A nanobody against a PPOX class F420-dependent enzyme

A tryptophan on one of the target's strands marked the site, lying between a stretch of strands and loops and a helical face rich in leucine and isoleucine. The target was a PPOX class F420-dependent enzyme from a Gammaproteobacteria bacterium, possibly a single domain of it, and the binder was a nanobody. All structures and binding effects described here were computed, and none was measured in a laboratory.

Target sequence: MLLPNEKYLSLRTFRKSGAGVDTPVWFASDYNKKLYIFSAGNAGKIKRLRNSSKSEVTRCDFKGGSLGKWLNCQAFLVEDPAEAERAHSLLISKYGWSMLLTDILSKITGRFPRRIYIRVEL

Starting nanobody: EVQLVESGGGTVQPGGSLRLSCEVSGTLSDYYVIGWDRQAPGKQRELVATIASTGKTIYADSVKGRFAISRDKDKNTVYLEMNNLKPEDTAVYYCDVLELRAKYDFFILSWGQGTQVTVSS

Here is the predicted structure of the unmutated complex.
């Protein structure tokens, strides 16, 4: 399984109806069966995860296609500030200075005024 | 995902000028930032200049007043005009594009292969 080497994942979260919603995400691995994802606090995936931690992940390309095998997992909102800082550090280690560009775009669009990190347990 | 081709690098003497070009293949989303960064041998990559979809520009302190970033929408090309070049500007210069796909709150990152700029006597 080579998920840590992928540029993007597709994260499947579920509506109350049981319907899956697939979204491509940036992620970083801690190489101990955990992945960290960042998201806007008002994103639909955050609302779905507050309802259920049931999730699935697979690799994807930038269009959300070229999918691999889906892996069952649990995904949780990161509430602990120390864990959030570690998640941030892992994402910077992977995407580097591109995280600064995300801050610029967030300011321009008014999106991501509050980042929320997600821990994925494989 | 857009594809990026940098050009315009070369060797110049101190005080000289160069204009780098970054040709963008494909269609950019409504919200993006295009930037130039650089990496000198043995040093960490650093951001040089950015231009956002709004037209707002940002420069590193080390190049402010000497470099100008601009975009020609008709040619789908971003330029970095570099004036009064110094030996410390010697580096590989990379063009990078970050786009927001608002539907998924998802960032798409694209980068080029780089173009060499050398400032020496």
């Amino acid at each position: 399984m080579l998920l840590p080497n992928e540029k993007y994942l597709s994260l499947r979260t579920f509506r109350k109806s049981g319907a899956g919603v697939d979204t491509p995400v940036w992620f970083a691995s801690d190489y101990n069966k955990k992945l960290y994802i960042f998201s806007a606090g008002n994103a639909g995936k955050i609302k779905r995860l507050r309802n259920s931690s049931k999730s699935e992940v697979t690799r994807c390309d930038f269009k959300g296609g070229s999918l691999g095998k889906w892996l069952n997992c649990q995904a949780f909102l990161v509430e602990d500030p120390a864990e959030a800082e570690r998640a941030h550090s892992l994402l910077i280690s992977k995407y580097g200075w591109s995280m600064l560009l995300t801050d610029i775009l967030s300011k321009i669009t008014g999106r991501f005024p509050r980042r929320i990190y997600i821990r994925v347990e494989l | 995902e857009v594809q990026l081709v940098e050009s315009g690098g070369g060797t110049v003497q101190p005080g000289g000028s160069l204009r780098l070009s970054c040709e963008v293949s494909g269609t950019l989303s409504d919200y993006y930032v295009i930037g130039w960064d650089r990496q000198a041998p043995g040093k960490q990559r650093e951001l040089v200049a950015t231009i956002a979809s709004t037209g707002k520009t940002i420069y590193a302190d080390s190049v402010k007043g000497r470099f100008a970033i601009s975009r020609d929408k008709d040619k789908n090309t971003v330029y970095l005009e570099m004036n009064n070049l110094k030996p410390e500007d010697t580096a590989v210069y990379y063009c990078d594009v970050l786009e927001l796909r608002a539907k998924y709150d998802f960032f798409i990152l694209s980068w080029g292969q780089g173009t060499q700029v050398t400032v020496s006597s």

Numbering runs sequentially along each chain, without an antibody scheme. The tryptophan was W26, and the binder's CDR3 met it through L98, F106, F107 and L109. Binder V33 and I58 lay against the helical face, and two salt bridges joined binder E1 to target K7 and binder D105 to target R111. Each mutant was made from the best design so far, the template, and compared with it.

The R101G mutant was predicted to bind about as well as the template. This CDR3 arginine had only grazed target F62 and K63, and glycine made no lasting contact. Binder D105 lost its salt bridge to target R111 while binder Y104 came to rest against that residue, so neither the arginine nor the bridge looked essential.

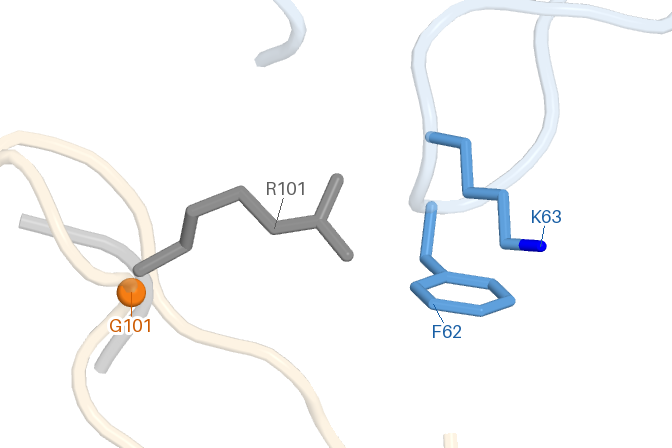
R101G beside target F62 and K63, with the old side chain in gray, the new one in orange and target residues in blue. The close-ups each come from a single predicted structure, whose polar contacts are dashed; the text counts only contacts that most of the models share.

L28I, in CDR1, came out as neutral for predicted affinity. Neither isomer held a contact with the target, so moving the branch point had little to act on.

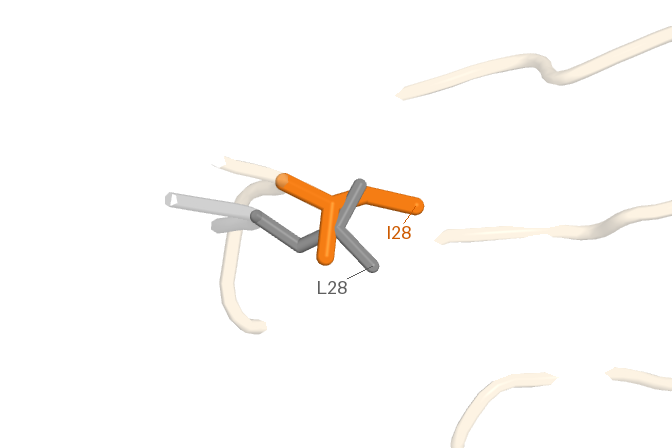
L28I, with no target residue near enough to draw.

Swapping in L98D was expected to make a far weaker binder. The CDR3 leucine had nestled among target W26, L101, T102 and L105, whereas the mutant could not be placed on the target with any confidence. The likely cause was the cost of stripping water from a carboxylate in a largely nonpolar patch with no countercharge.

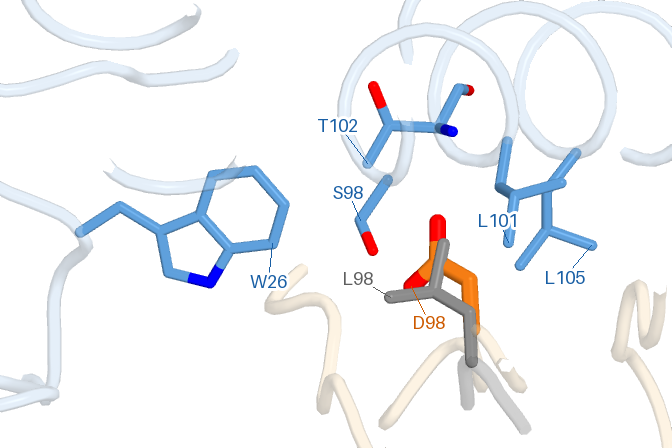
L98D with target W26, S98, L101, T102 and L105.

For I108W, modelled binding was on a par with the template. The CDR3 isoleucine had leaned on target F62, and the indole kept that contact while reaching target Y8. Binder L100 also gained target L105, but binder F106 lost target F62 and the bridge from binder E1 to target K7 broke. Gains and losses may have cancelled.

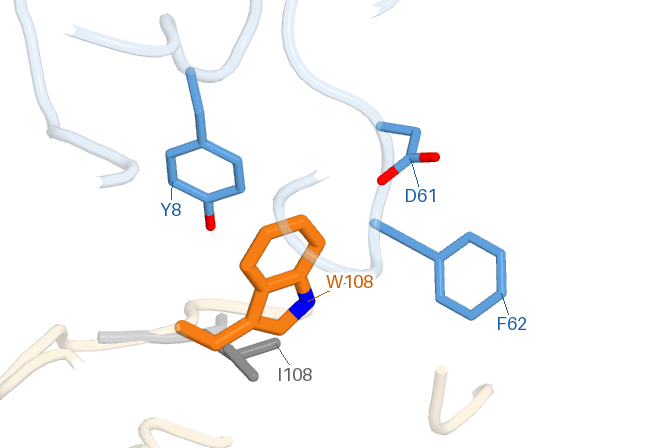
I108W with target Y8, D61 and F62.

Against the template, R101M kept predicted affinity at baseline. Methionine brushed target F62, where arginine had brushed both F62 and K63. Together with the glycine result, this suggested that neither charge nor length mattered much here.

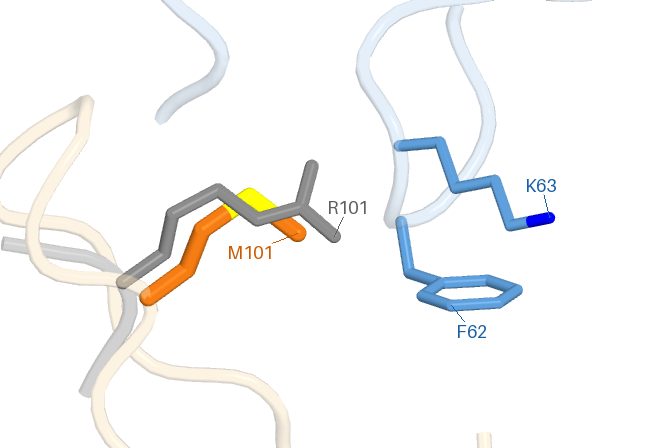
R101M with target F62 and K63.

Y32F seemed to leave computed affinity intact. With or without its hydroxyl, this CDR1 ring only skimmed target L105. A new contact between binder L100 and target F112 brought no evident benefit.

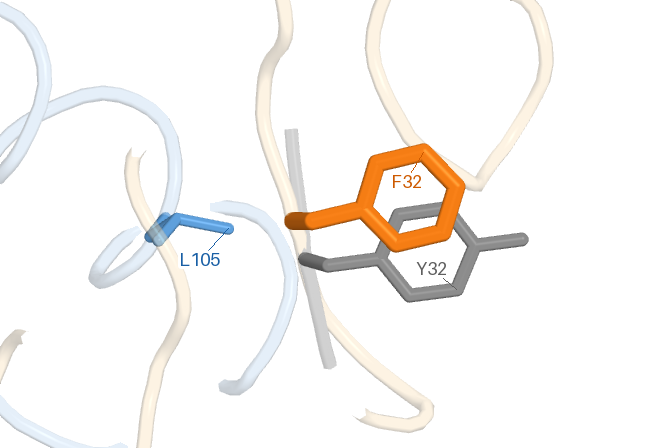
Y32F with target L105.

The F106R mutant was predicted to be less able to bind. The CDR3 phenylalanine had been surrounded by target Y8, P24, V25, W26 and F62. Arginine kept only the packing against P24 and made a hydrogen bond to the F62 backbone. Next door, binder F107 lost its backbone hydrogen bond to target W26 and its packing against W26 and F38. New contacts from binder L100 and Y104 did not compensate. A charged group probably suited this nonpolar pocket poorly and unsettled its neighbor.

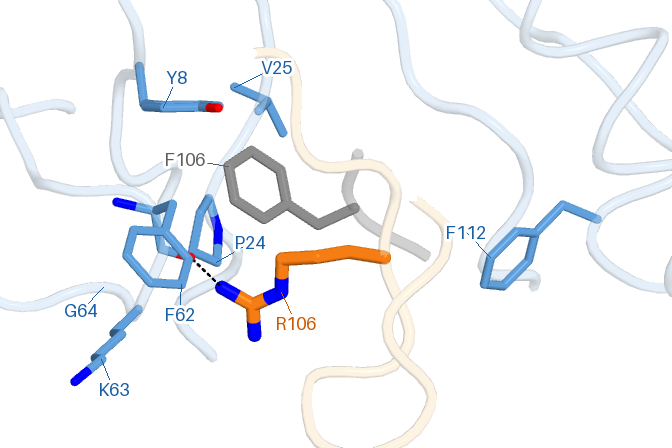
F106R with target Y8, P24, V25, F62, K63, G64 and F112.

L100F was classed as neutral in its predicted effect. The CDR3 leucine had touched target T109, and the ring lay against target R111 instead, apparently an even exchange.

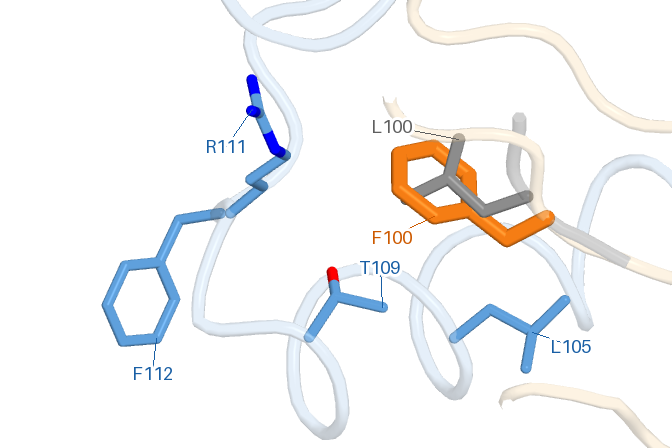
L100F with target L105, T109, R111 and F112.

Introducing Y32H/E99F was expected to give a weaker binder. Both positions, in CDR1 and CDR3 respectively, skimmed target L105 before and after, and the histidine also brushed target I108. The salt bridges to target K7 and R111 both disappeared. Each had been lost separately without penalty, so losing both may have mattered, but the local contacts explained little and neither mutation could be singled out.

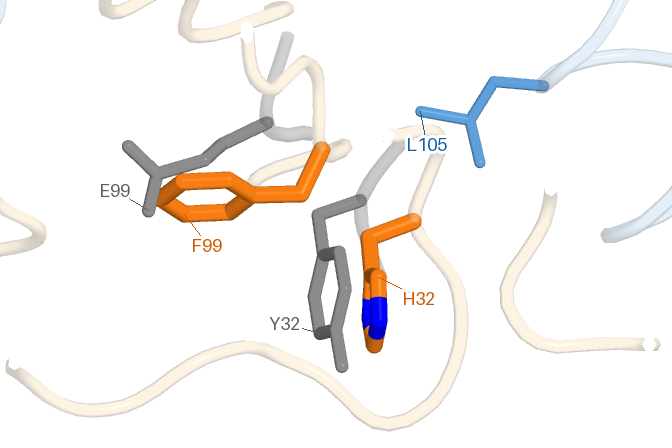
Y32H/E99F with target L105.

For L109P, modelled binding was a gain over the template. The CDR3 leucine had made backbone hydrogen bonds to target K7 and Y8 and touched target W26 and S98, while proline kept only W26. Binder W111 let go of target K7, and binder A52 and L100 picked up target I108 and L105, respectively. These contacts did not readily explain the gain. Proline restricts the backbone and may have held the loop in a favorable shape. This mutant became the template.

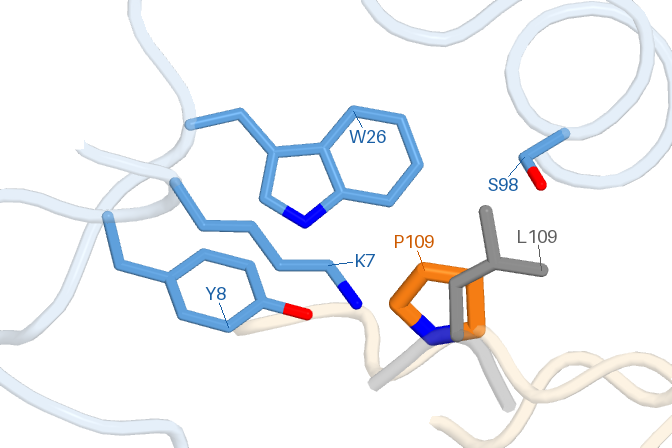
L109P with target K7, Y8, W26 and S98.

Relative to that template, E99R/F106H lowered predicted affinity sharply. Arginine at 99 made only glancing contacts with target F62 and L105, much as glutamate had with L105. Histidine at 106 kept target Y8 and P24 but gave up V25, W26 and F62, and binder L100 lost target L105. A polar ring in that pocket was a plausible cause, echoing F106R, although the charge reversal at 99 could have contributed.

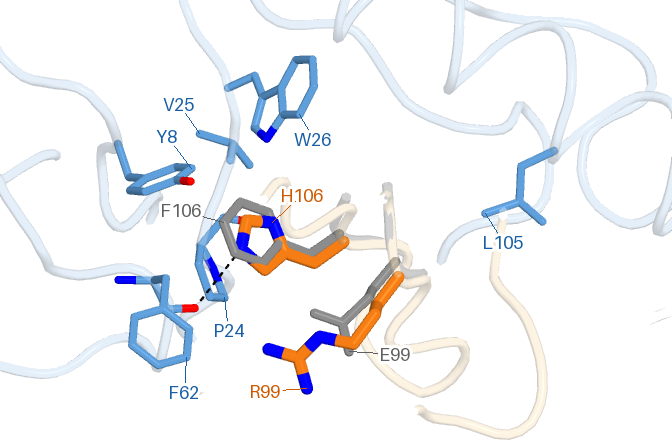
E99R/F106H with target Y8, P24, V25, W26, F62 and L105.

T54W/P109V seemed to diminish computed affinity. In CDR2, tryptophan extended threonine's contact with target I108 to I104 and L105. Valine restored the backbone hydrogen bonds to target K7 and Y8 and touched those residues, W26 and Y95. Other contacts shifted, with binder W111 gaining target K7 and Y95 while binder A52, L100 and Y104 lost partners. The added contacts did not translate into a better design. Losing proline's rigidity or crowding the helical face could each have been responsible.

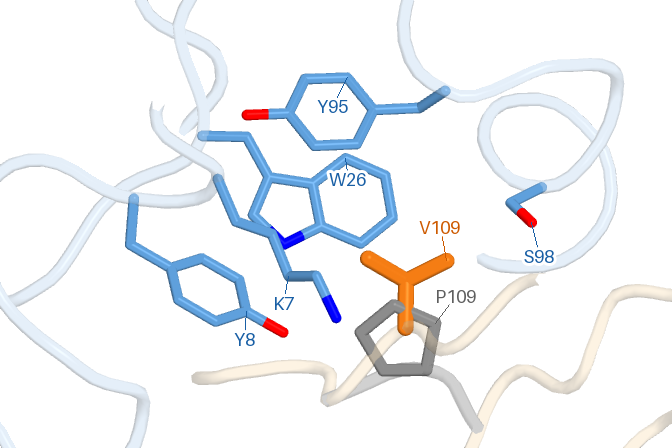
P109V with target K7, Y8, W26, Y95 and S98.

The F106L mutant was predicted to be better able to bind. Leucine kept target Y8, P24, V25 and F62 and gave up only W26. Binder D105 now settled against target A40 and G41, and binder E1 formed a hydrogen bond to target Y8. The pocket apparently needed nonpolar surface more than an aromatic ring, and the smaller side chain may have let the loop sit closer. F106L joined L109P in the template.

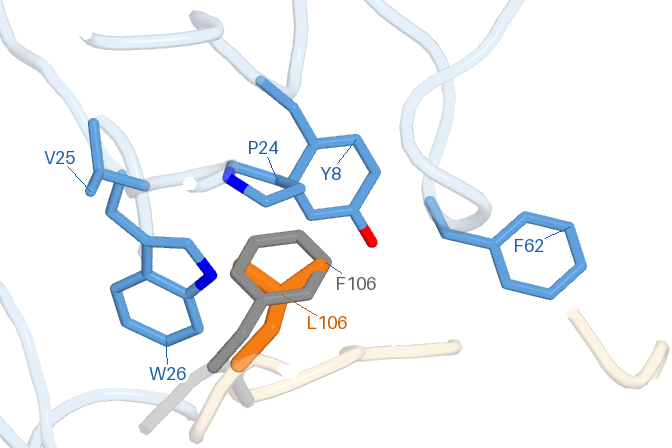
F106L with target Y8, P24, V25, W26 and F62.

D105H/F107L, both in CDR3, came out as strongly reducing predicted affinity. Histidine lost the aspartate's salt bridge to target R111 and its contact with A40, keeping only G41. Leucine retained the backbone hydrogen bond to target W26 and most of the ring's neighbors, trading target L105 for F112. Binder E1, L106 and I108 also lost their hold on target Y8, V25 and F62, respectively. Since the bridge had been dispensable in R101G, an underfilled pocket at 107 was a reasonable suspect, but neither mutation was tried alone.

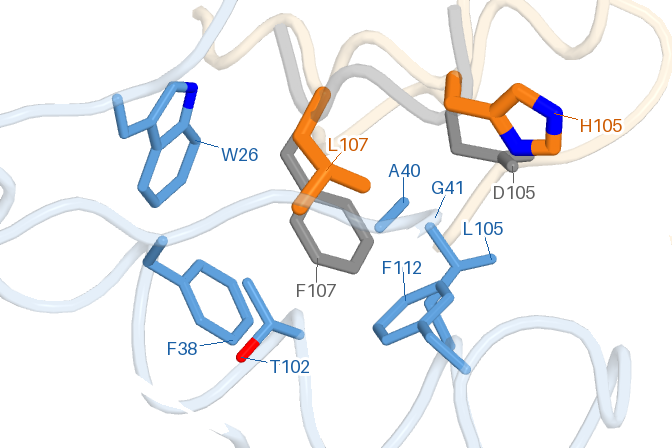
D105H/F107L with target W26, F38, A40, G41, T102, L105 and F112.

Swapping in T57I was expected to leave an equally good binder. This CDR2 position had no persistent contact with the target as either residue, so the extra nonpolar surface presumably went unused.

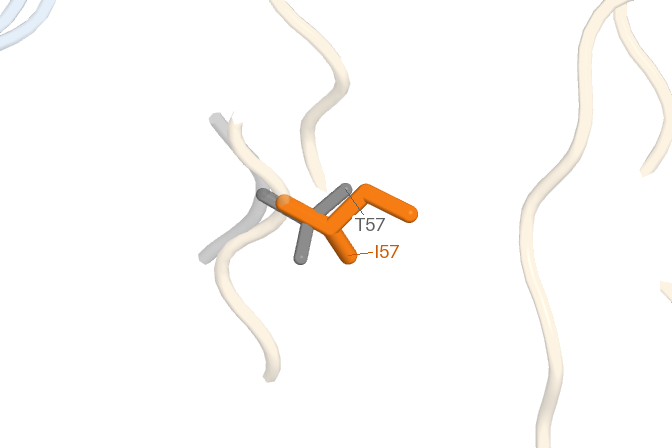
T57I, with no target residue close enough to show.

For L98V/A102E, modelled binding improved on the template. Valine kept target L101 and T102, gained S98 and released W26 and L105, so the position stayed nonpolar with a shorter reach. Alanine at 102, also in CDR3, had only grazed target R111, whereas glutamate lay along it and formed a salt bridge. Binder L100 lost target L105 and T109. The new charge pair was an attractive explanation, but the credit could not be divided, and both mutations were carried forward.

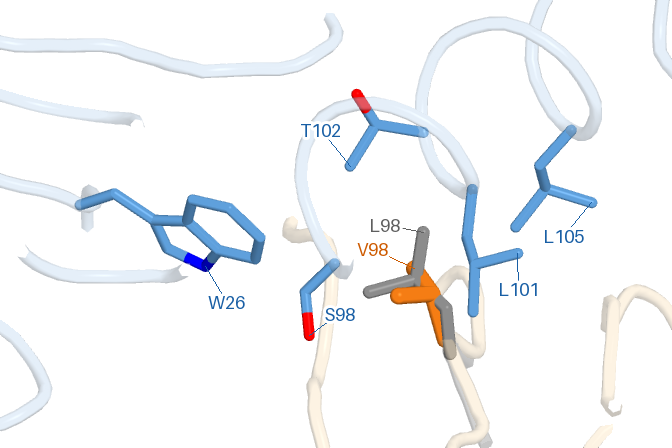
L98V with target W26, S98, L101, T102 and L105.

That mutant, L98V/A102E/F106L/L109P relative to the start, was the best overall. Its predicted binding was far better than the starting nanobody's, though the modelled interface was only moderately confident.

Final nanobody: EVQLVESGGGTVQPGGSLRLSCEVSGTLSDYYVIGWDRQAPGKQRELVATIASTGKTIYADSVKGRFAISRDKDKNTVYLEMNNLKPEDTAVYYCDVVELREKYDLFIPSWGQGTQVTVSS

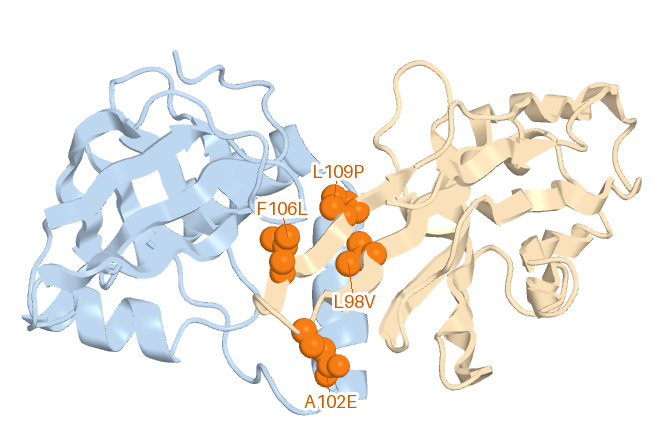
The final complex, with the target in pale blue, the binder in pale orange and side chains that differ from the start as orange spheres.

The predictions favored a largely nonpolar CDR3 gathered around target W26. Binder position 98 suited leucine or valine against target L101 and T102. Position 106 preferred leucine to phenylalanine among target Y8, P24, V25 and F62. Every template kept F107, with its backbone bonded to target W26 and its ring against W26, F38, T102 and L105, and proline was favored at binder position 109. Acidic side chains fitted near target R111, where binder E102 held the final salt bridge, though its own contribution was not isolated.

The predictions argued against aspartate at binder position 98 and arginine at 106. Evidence from paired mutations also urged caution over histidine at 106, replacing binder E99, D105 or F107, and adding bulk at 54. The substitutions tried singly at binder positions 28, 32, 57, 100, 101 and 108 changed little, so the favored designs owed more to well-fitted CDR3 side chains than to added bulk or extra contacts.